# Side-chain requirements of a nanobody directed at a crab decarboxylase

The target is 2-oxo-4-hydroxy-4-carboxy-5-ureidoimidazoline decarboxylase, an enzyme of uric acid breakdown, from the swimming crabs of the Portuninae. The site is a largely helical surface, and the binder is a nanobody (VHH) of 119 residues. All structures and binding outcomes described here are computed, and none has been measured.

Target sequence: MSHVNSLSDEDFITTFGNLVENCPLVAASVVSCRPFNSLMHLHAEICSFIDELPLKGREGILRGFSMLGLPSLQQTEESRRESKVAGVPELVKSHGTEFNNLNKSYSLKFGFPFVICTWLNKEEDILHGLRSRLHNSPEEELHTGIEEVKKIALLRLKNLVSDDMDSKM

Starting nanobody: QVQLAETGGGLVQPGGARTLSCAASESLSSNTVLGWYRQAPGKPRELVAEINVFGIALYGDSLKGRFTISRDNAANTVNLQMNNLAPEDTALYYCNAIVVRRRYREQYWGQGTQVTVSS

Residues are numbered sequentially along each chain, without an antibody numbering scheme. On the target, the site runs from the loop residues N37 and S38 into a helical stretch spanning L39 to E52, and includes a second stretch from E147 to K158. The nanobody's CDR2 lies across M40 and the second stretch, while CDR3 follows the first. Each step is compared with the reference, meaning the best design up to that point.

## 1. I98→Q

The edit I98→Q replaces a CDR3 isoleucine that rests against the target's H41. Against the target, it makes for a worse predicted binder. The complex cannot be placed with confidence, so no new contacts can be assigned. A flexible, polar amide is plausibly a poor substitute for hydrocarbon beside the histidine ring. The reference stays as it is.

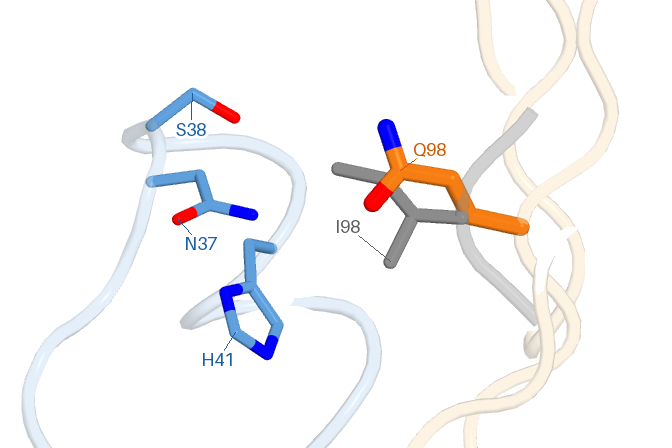
The I98→Q edit near target N37, S38 and H41, with the old side chain in gray, the new one in orange and target residues in blue. Only one of the repeated predictions is pictured each time, with dashes for its possible hydrogen bonds; some don't hold up in repeat predictions, and the text doesn't count them.

## 2. E50→V

In CDR2, E50 donates its side chain to a hydrogen bond with target S38 and lies against M40. Once E50→V is introduced, the nanobody is predicted to become a weaker binder. It adopts a different pose, in which the valine only grazes target L25. Valine is shorter and cannot accept a hydrogen bond, which suggests that the glutamate helps fix the binder's orientation. The edit is discarded.

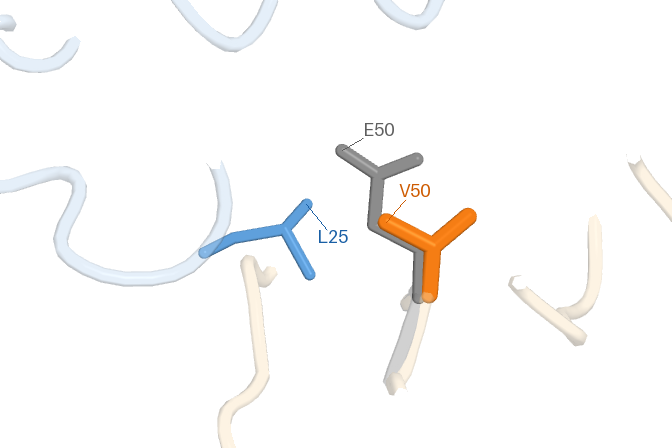
The E50→V edit near target L25, with the old binder laid onto the new pose.

## 3. N52→H

The binder's N52, also in CDR2, sits against target M40. N52→H seems to diminish predicted affinity severely, and no reliable arrangement of the complex emerges. One inference is that the space beside the methionine admits a small amide but not an imidazole ring. Asparagine is retained.

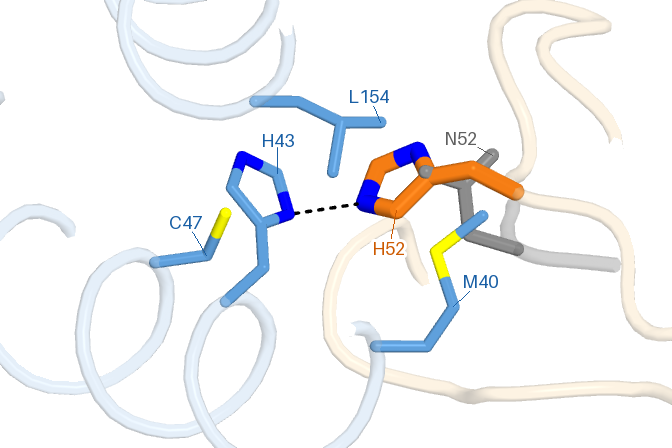
The N52→H edit with target M40, H43, C47 and L154.

## 4. E50→W

E50→W puts a large aromatic residue in place of the glutamate that engages target S38 and M40. Were the binder to take it on, the expected result would be a large loss of binding. The pose becomes too uncertain to yield contacts. Since valine also falls short here, the likely common cause is removal of the carboxylate, perhaps compounded by the bulk of the indole. E50 remains.

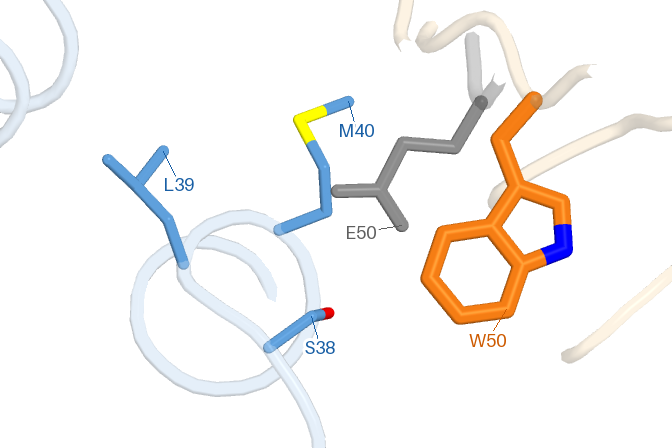
The E50→W edit with target S38, L39 and M40.

## 5. F54→W

F54 of CDR2 lies against target E147, K150 and K151. Under F54→W, modelled binding to the target is better. The tryptophan keeps both lysine contacts, reaches H43 and forms a hydrogen bond with E147. Indole probably suits this patch because its broad face can cover the aliphatic parts of the lysines while its NH, which phenylalanine lacks, donates to the glutamate. This design becomes the reference.

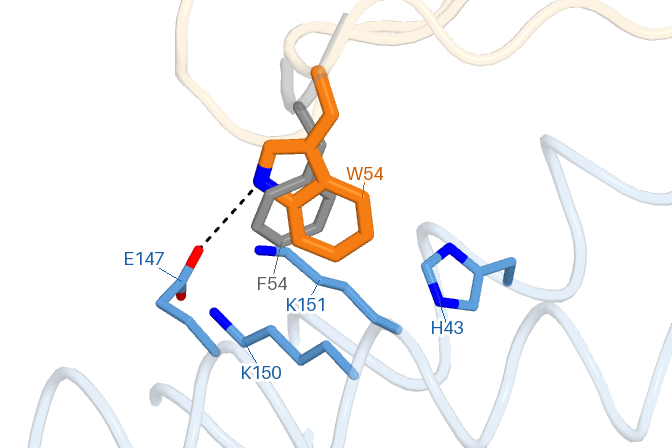
The F54→W edit with target H43, E147, K150 and K151.

## 6. V100→Y

In CDR3, V100 contacts target A44 and E45. If V100→Y goes ahead, the reference is predicted to remain the better binder. The tyrosine keeps A44 but exchanges E45 for S48. Elsewhere, the backbone of binder R101 gains a hydrogen bond to S48, and I98 loses a contact it makes with target N37 in the reference. The large ring may displace the loop from a position that compact valine fits well. The edit is not kept.

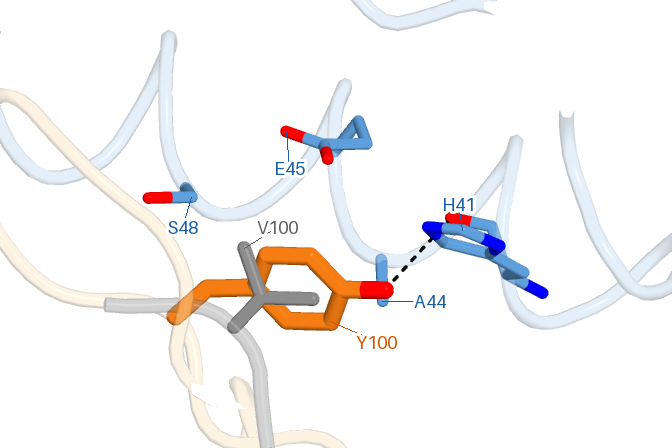
The V100→Y edit with target H41, A44, E45 and S48.

## 7. R101→T

The neighbouring CDR3 residue, R101, has no consistent contact with the target in the reference. R101→T makes for a better predicted binder. The threonine forms a backbone hydrogen bond to target S48, while I98 loses its contact with N37. Both changes also accompany the unfavorable V100→Y, so they cannot explain the gain by themselves. Possibly a short, branched residue steadies the loop while leaving V100 in place. The edit enters the reference.

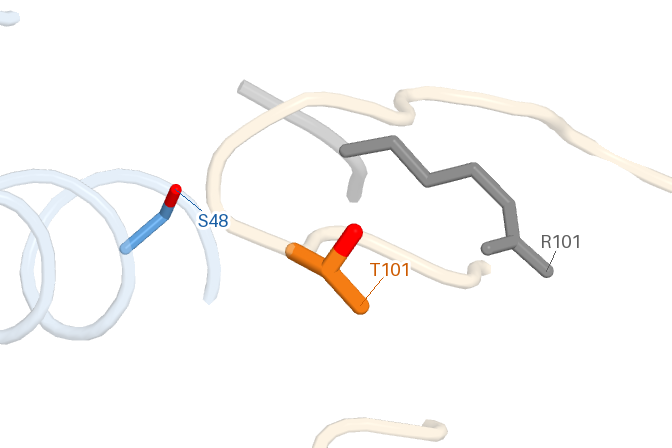
The R101→T edit with target S48.

## 8. R102→G

R102 of CDR3 rests against target E52. Once R102→G is introduced, the nanobody is computed to be neither appreciably tighter nor weaker. The glycine makes a backbone hydrogen bond to S48, and binder I98 regains contact with N37. These may offset the lost side chain, or the arginine may contribute little despite its acidic neighbour. The reference keeps R102.

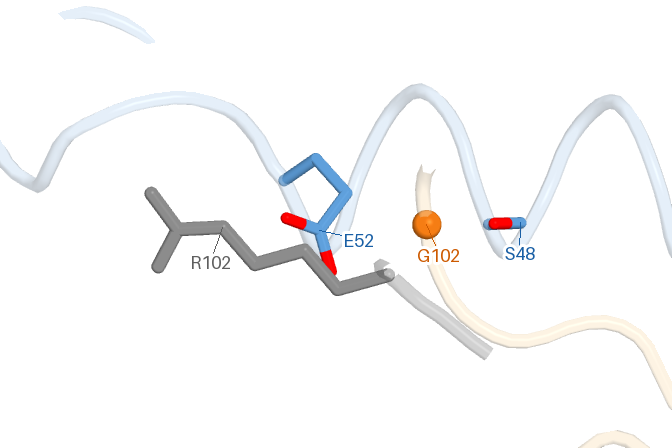
The R102→G edit with target S48 and E52.

## 9. I98→T

I98→T substitutes a smaller branched residue for the isoleucine against target H41. It seems to diminish affinity in the prediction. Threonine still touches H41, so a change of partners does not account for the result. Taken with the glutamine variant, it suggests that the position needs nonpolar surface, which both replacements reduce. Isoleucine stays.

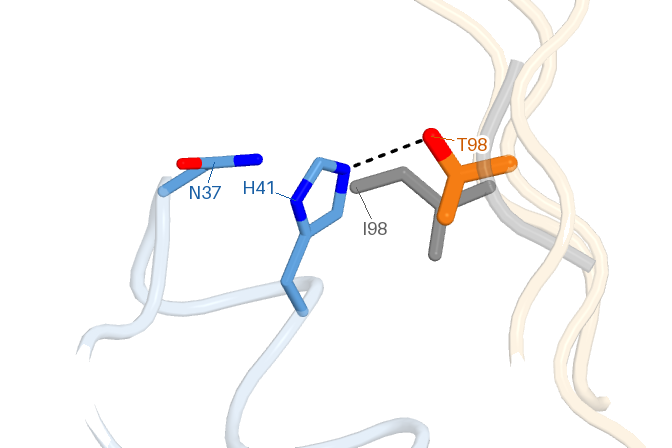
The I98→T edit with target N37 and H41.

## 10. N31→L + G55→N

In the reference, N31 of CDR1 only brushes target D51, although in the starting design it lies against C47 and S48. G55 of CDR2 has no persistent target contact. Were the binder to take on N31→L + G55→N, the predicted result would be an improvement in binding. Neither new residue touches the target consistently, so the contacts offer no explanation. An effect on loop conformation is conceivable, but neither edit is tested alone and neither can be given the credit. Both are carried forward.

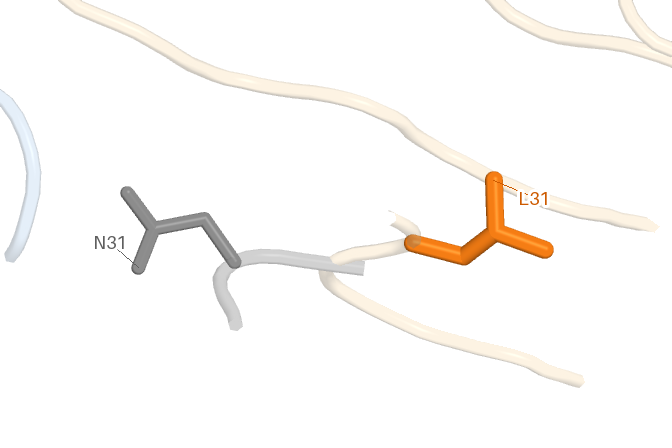
The N31→L edit, with the old binder laid onto the new pose and no target residue close enough to be drawn.

## 11. V33→M + R102→H

V33 of CDR1 contacts target M40, and R102 contacts E52. Under V33→M + R102→H, computed binding is worse. The methionine touches H41 as well as M40, and the histidine keeps E52 while adding a backbone hydrogen bond to S48. Added contacts therefore need not mean a better fit. The tolerance of glycine at position 102 hints that crowding by methionine is responsible, but the histidine cannot be excluded. Neither edit is adopted.

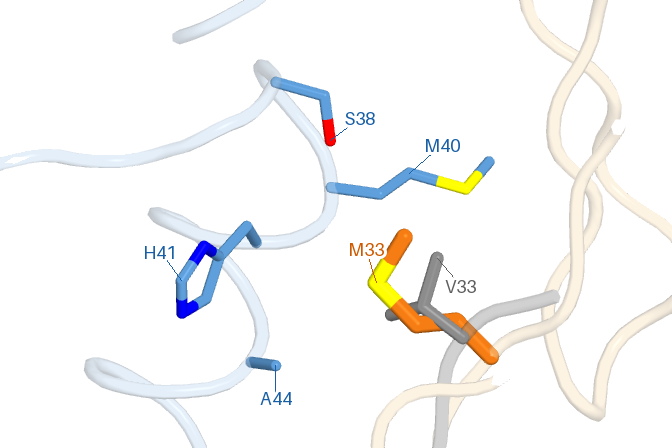
The V33→M edit with target S38, M40, H41 and A44.

## 12. L58→V

L58 of CDR2 lies against target L39, M40 and K158. If L58→V goes ahead, the reference is expected to be the better binder. Valine retains M40 and K158 but no longer reaches L39, although binder W54 gains a contact with L154. The extra length of leucine appears necessary to cover this hydrophobic patch fully, and L58 is kept.

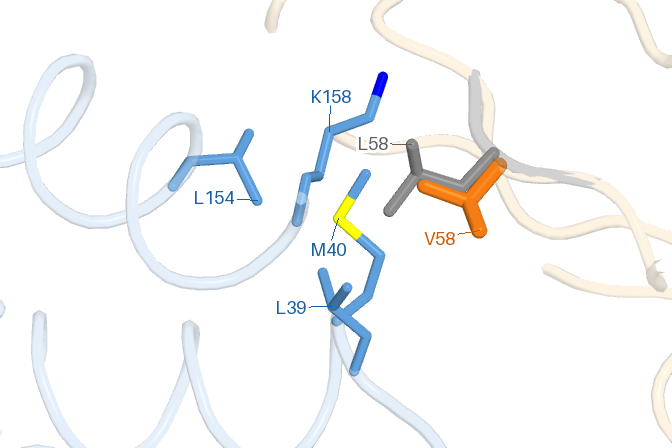
The L58→V edit with target L39, M40, L154 and K158.

## 13. R102→G

R102→G is now applied to the reference containing L31 and N55, where the arginine still contacts target E52. It makes for an essentially unchanged binder in the prediction. This time the glycine has only glancing contact with S48 and E52. A neutral outcome without the earlier hydrogen bond supports the view that the arginine side chain adds little. The reference is unaltered.

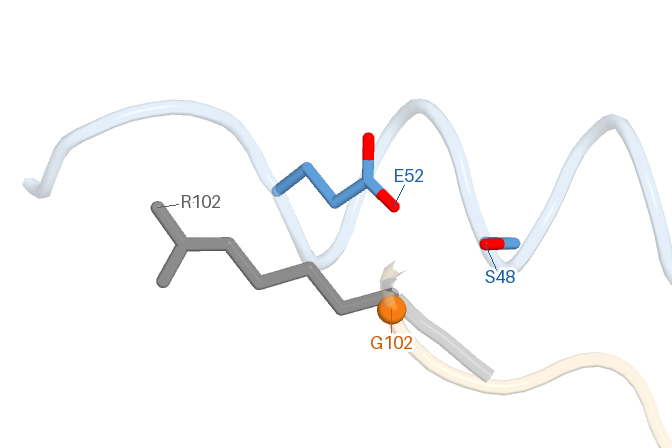
The R102→G edit with target S48 and E52.

## 14. I56→G

I56 of CDR2 bridges target M40 and L154. Once I56→G is introduced, the design becomes a weaker binder as modelled. Glycine loses L154 and scarcely reaches M40. Removing the side chain probably leaves a gap between these nonpolar residues and may also loosen the loop. The isoleucine is retained.

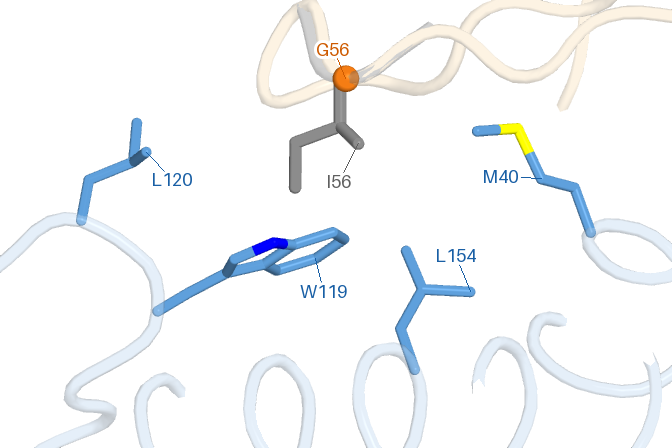
The I56→G edit with target M40, W119, L120 and L154.

## 15. A57→V

A57, between I56 and L58 in CDR2, makes only marginal contact with target M40. A57→V seems to leave predicted affinity intact. The valine's contact with M40 is equally faint, presumably because its added bulk is not directed into the interface. The edit is not taken up.

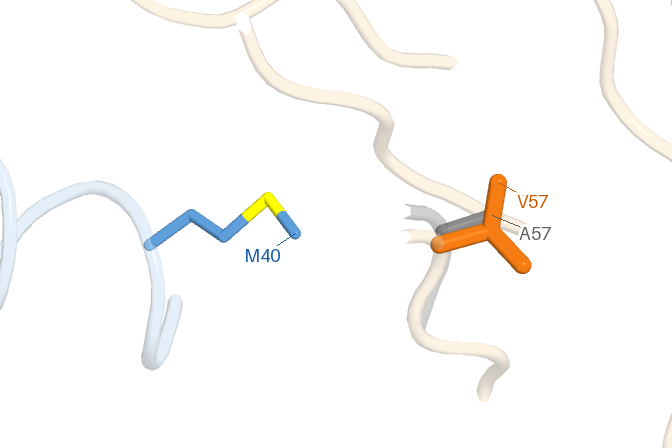
The A57→V edit with target M40.

## What the target wants from a binder

The best design overall is the reference from step 10, which carries N31→L + F54→W + G55→N + R101→T. It is predicted to bind far better than the starting nanobody, with a confidently modelled interface.

Final nanobody: QVQLAETGGGLVQPGGARTLSCAASESLSSLTVLGWYRQAPGKPRELVAEINVWNIALYGDSLKGRFTISRDNAANTVNLQMNNLAPEDTALYYCNAIVVTRRYREQYWGQGTQVTVSS

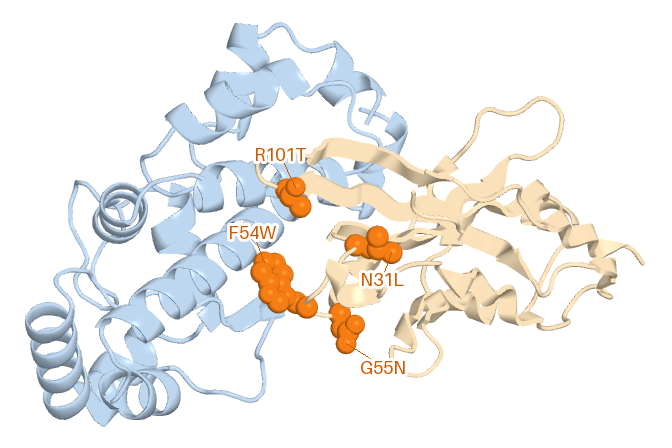
The whole final complex, with the target in pale blue, the binder in pale orange and the side chains that differ from the start as orange spheres.

The predictions favor a close fit around target M40, which is contacted by binder V33, E50, N52, I56 and L58. Position 50 prefers glutamate, which in the final design forms hydrogen bonds to S38 and the M40 backbone. Position 52 prefers its small amide to histidine, and positions 56 and 58 need aliphatic side chains long enough to reach target L154 and L39, respectively. At position 54, tryptophan is favored for combining an aromatic face against H43, K150 and K151 with a donor for E147.

In CDR3, the predictions favor nonpolar I98 against target H41, compact V100 against A44 and E45, and threonine at 101 with its backbone bonded to S48. Binder R105 forms salt bridges with E45 and E52, and Q107 a hydrogen bond with N37, though neither is varied. Position 57 tolerates valine and position 102 glycine, while L31 and N55 are supported only as a pair. The changes to avoid, by these predictions, are loss of the carboxylate at 50, rings at 52 or 100, polar residues at 98, shortened side chains at 56 or 58, and the pairing of M33 with H102.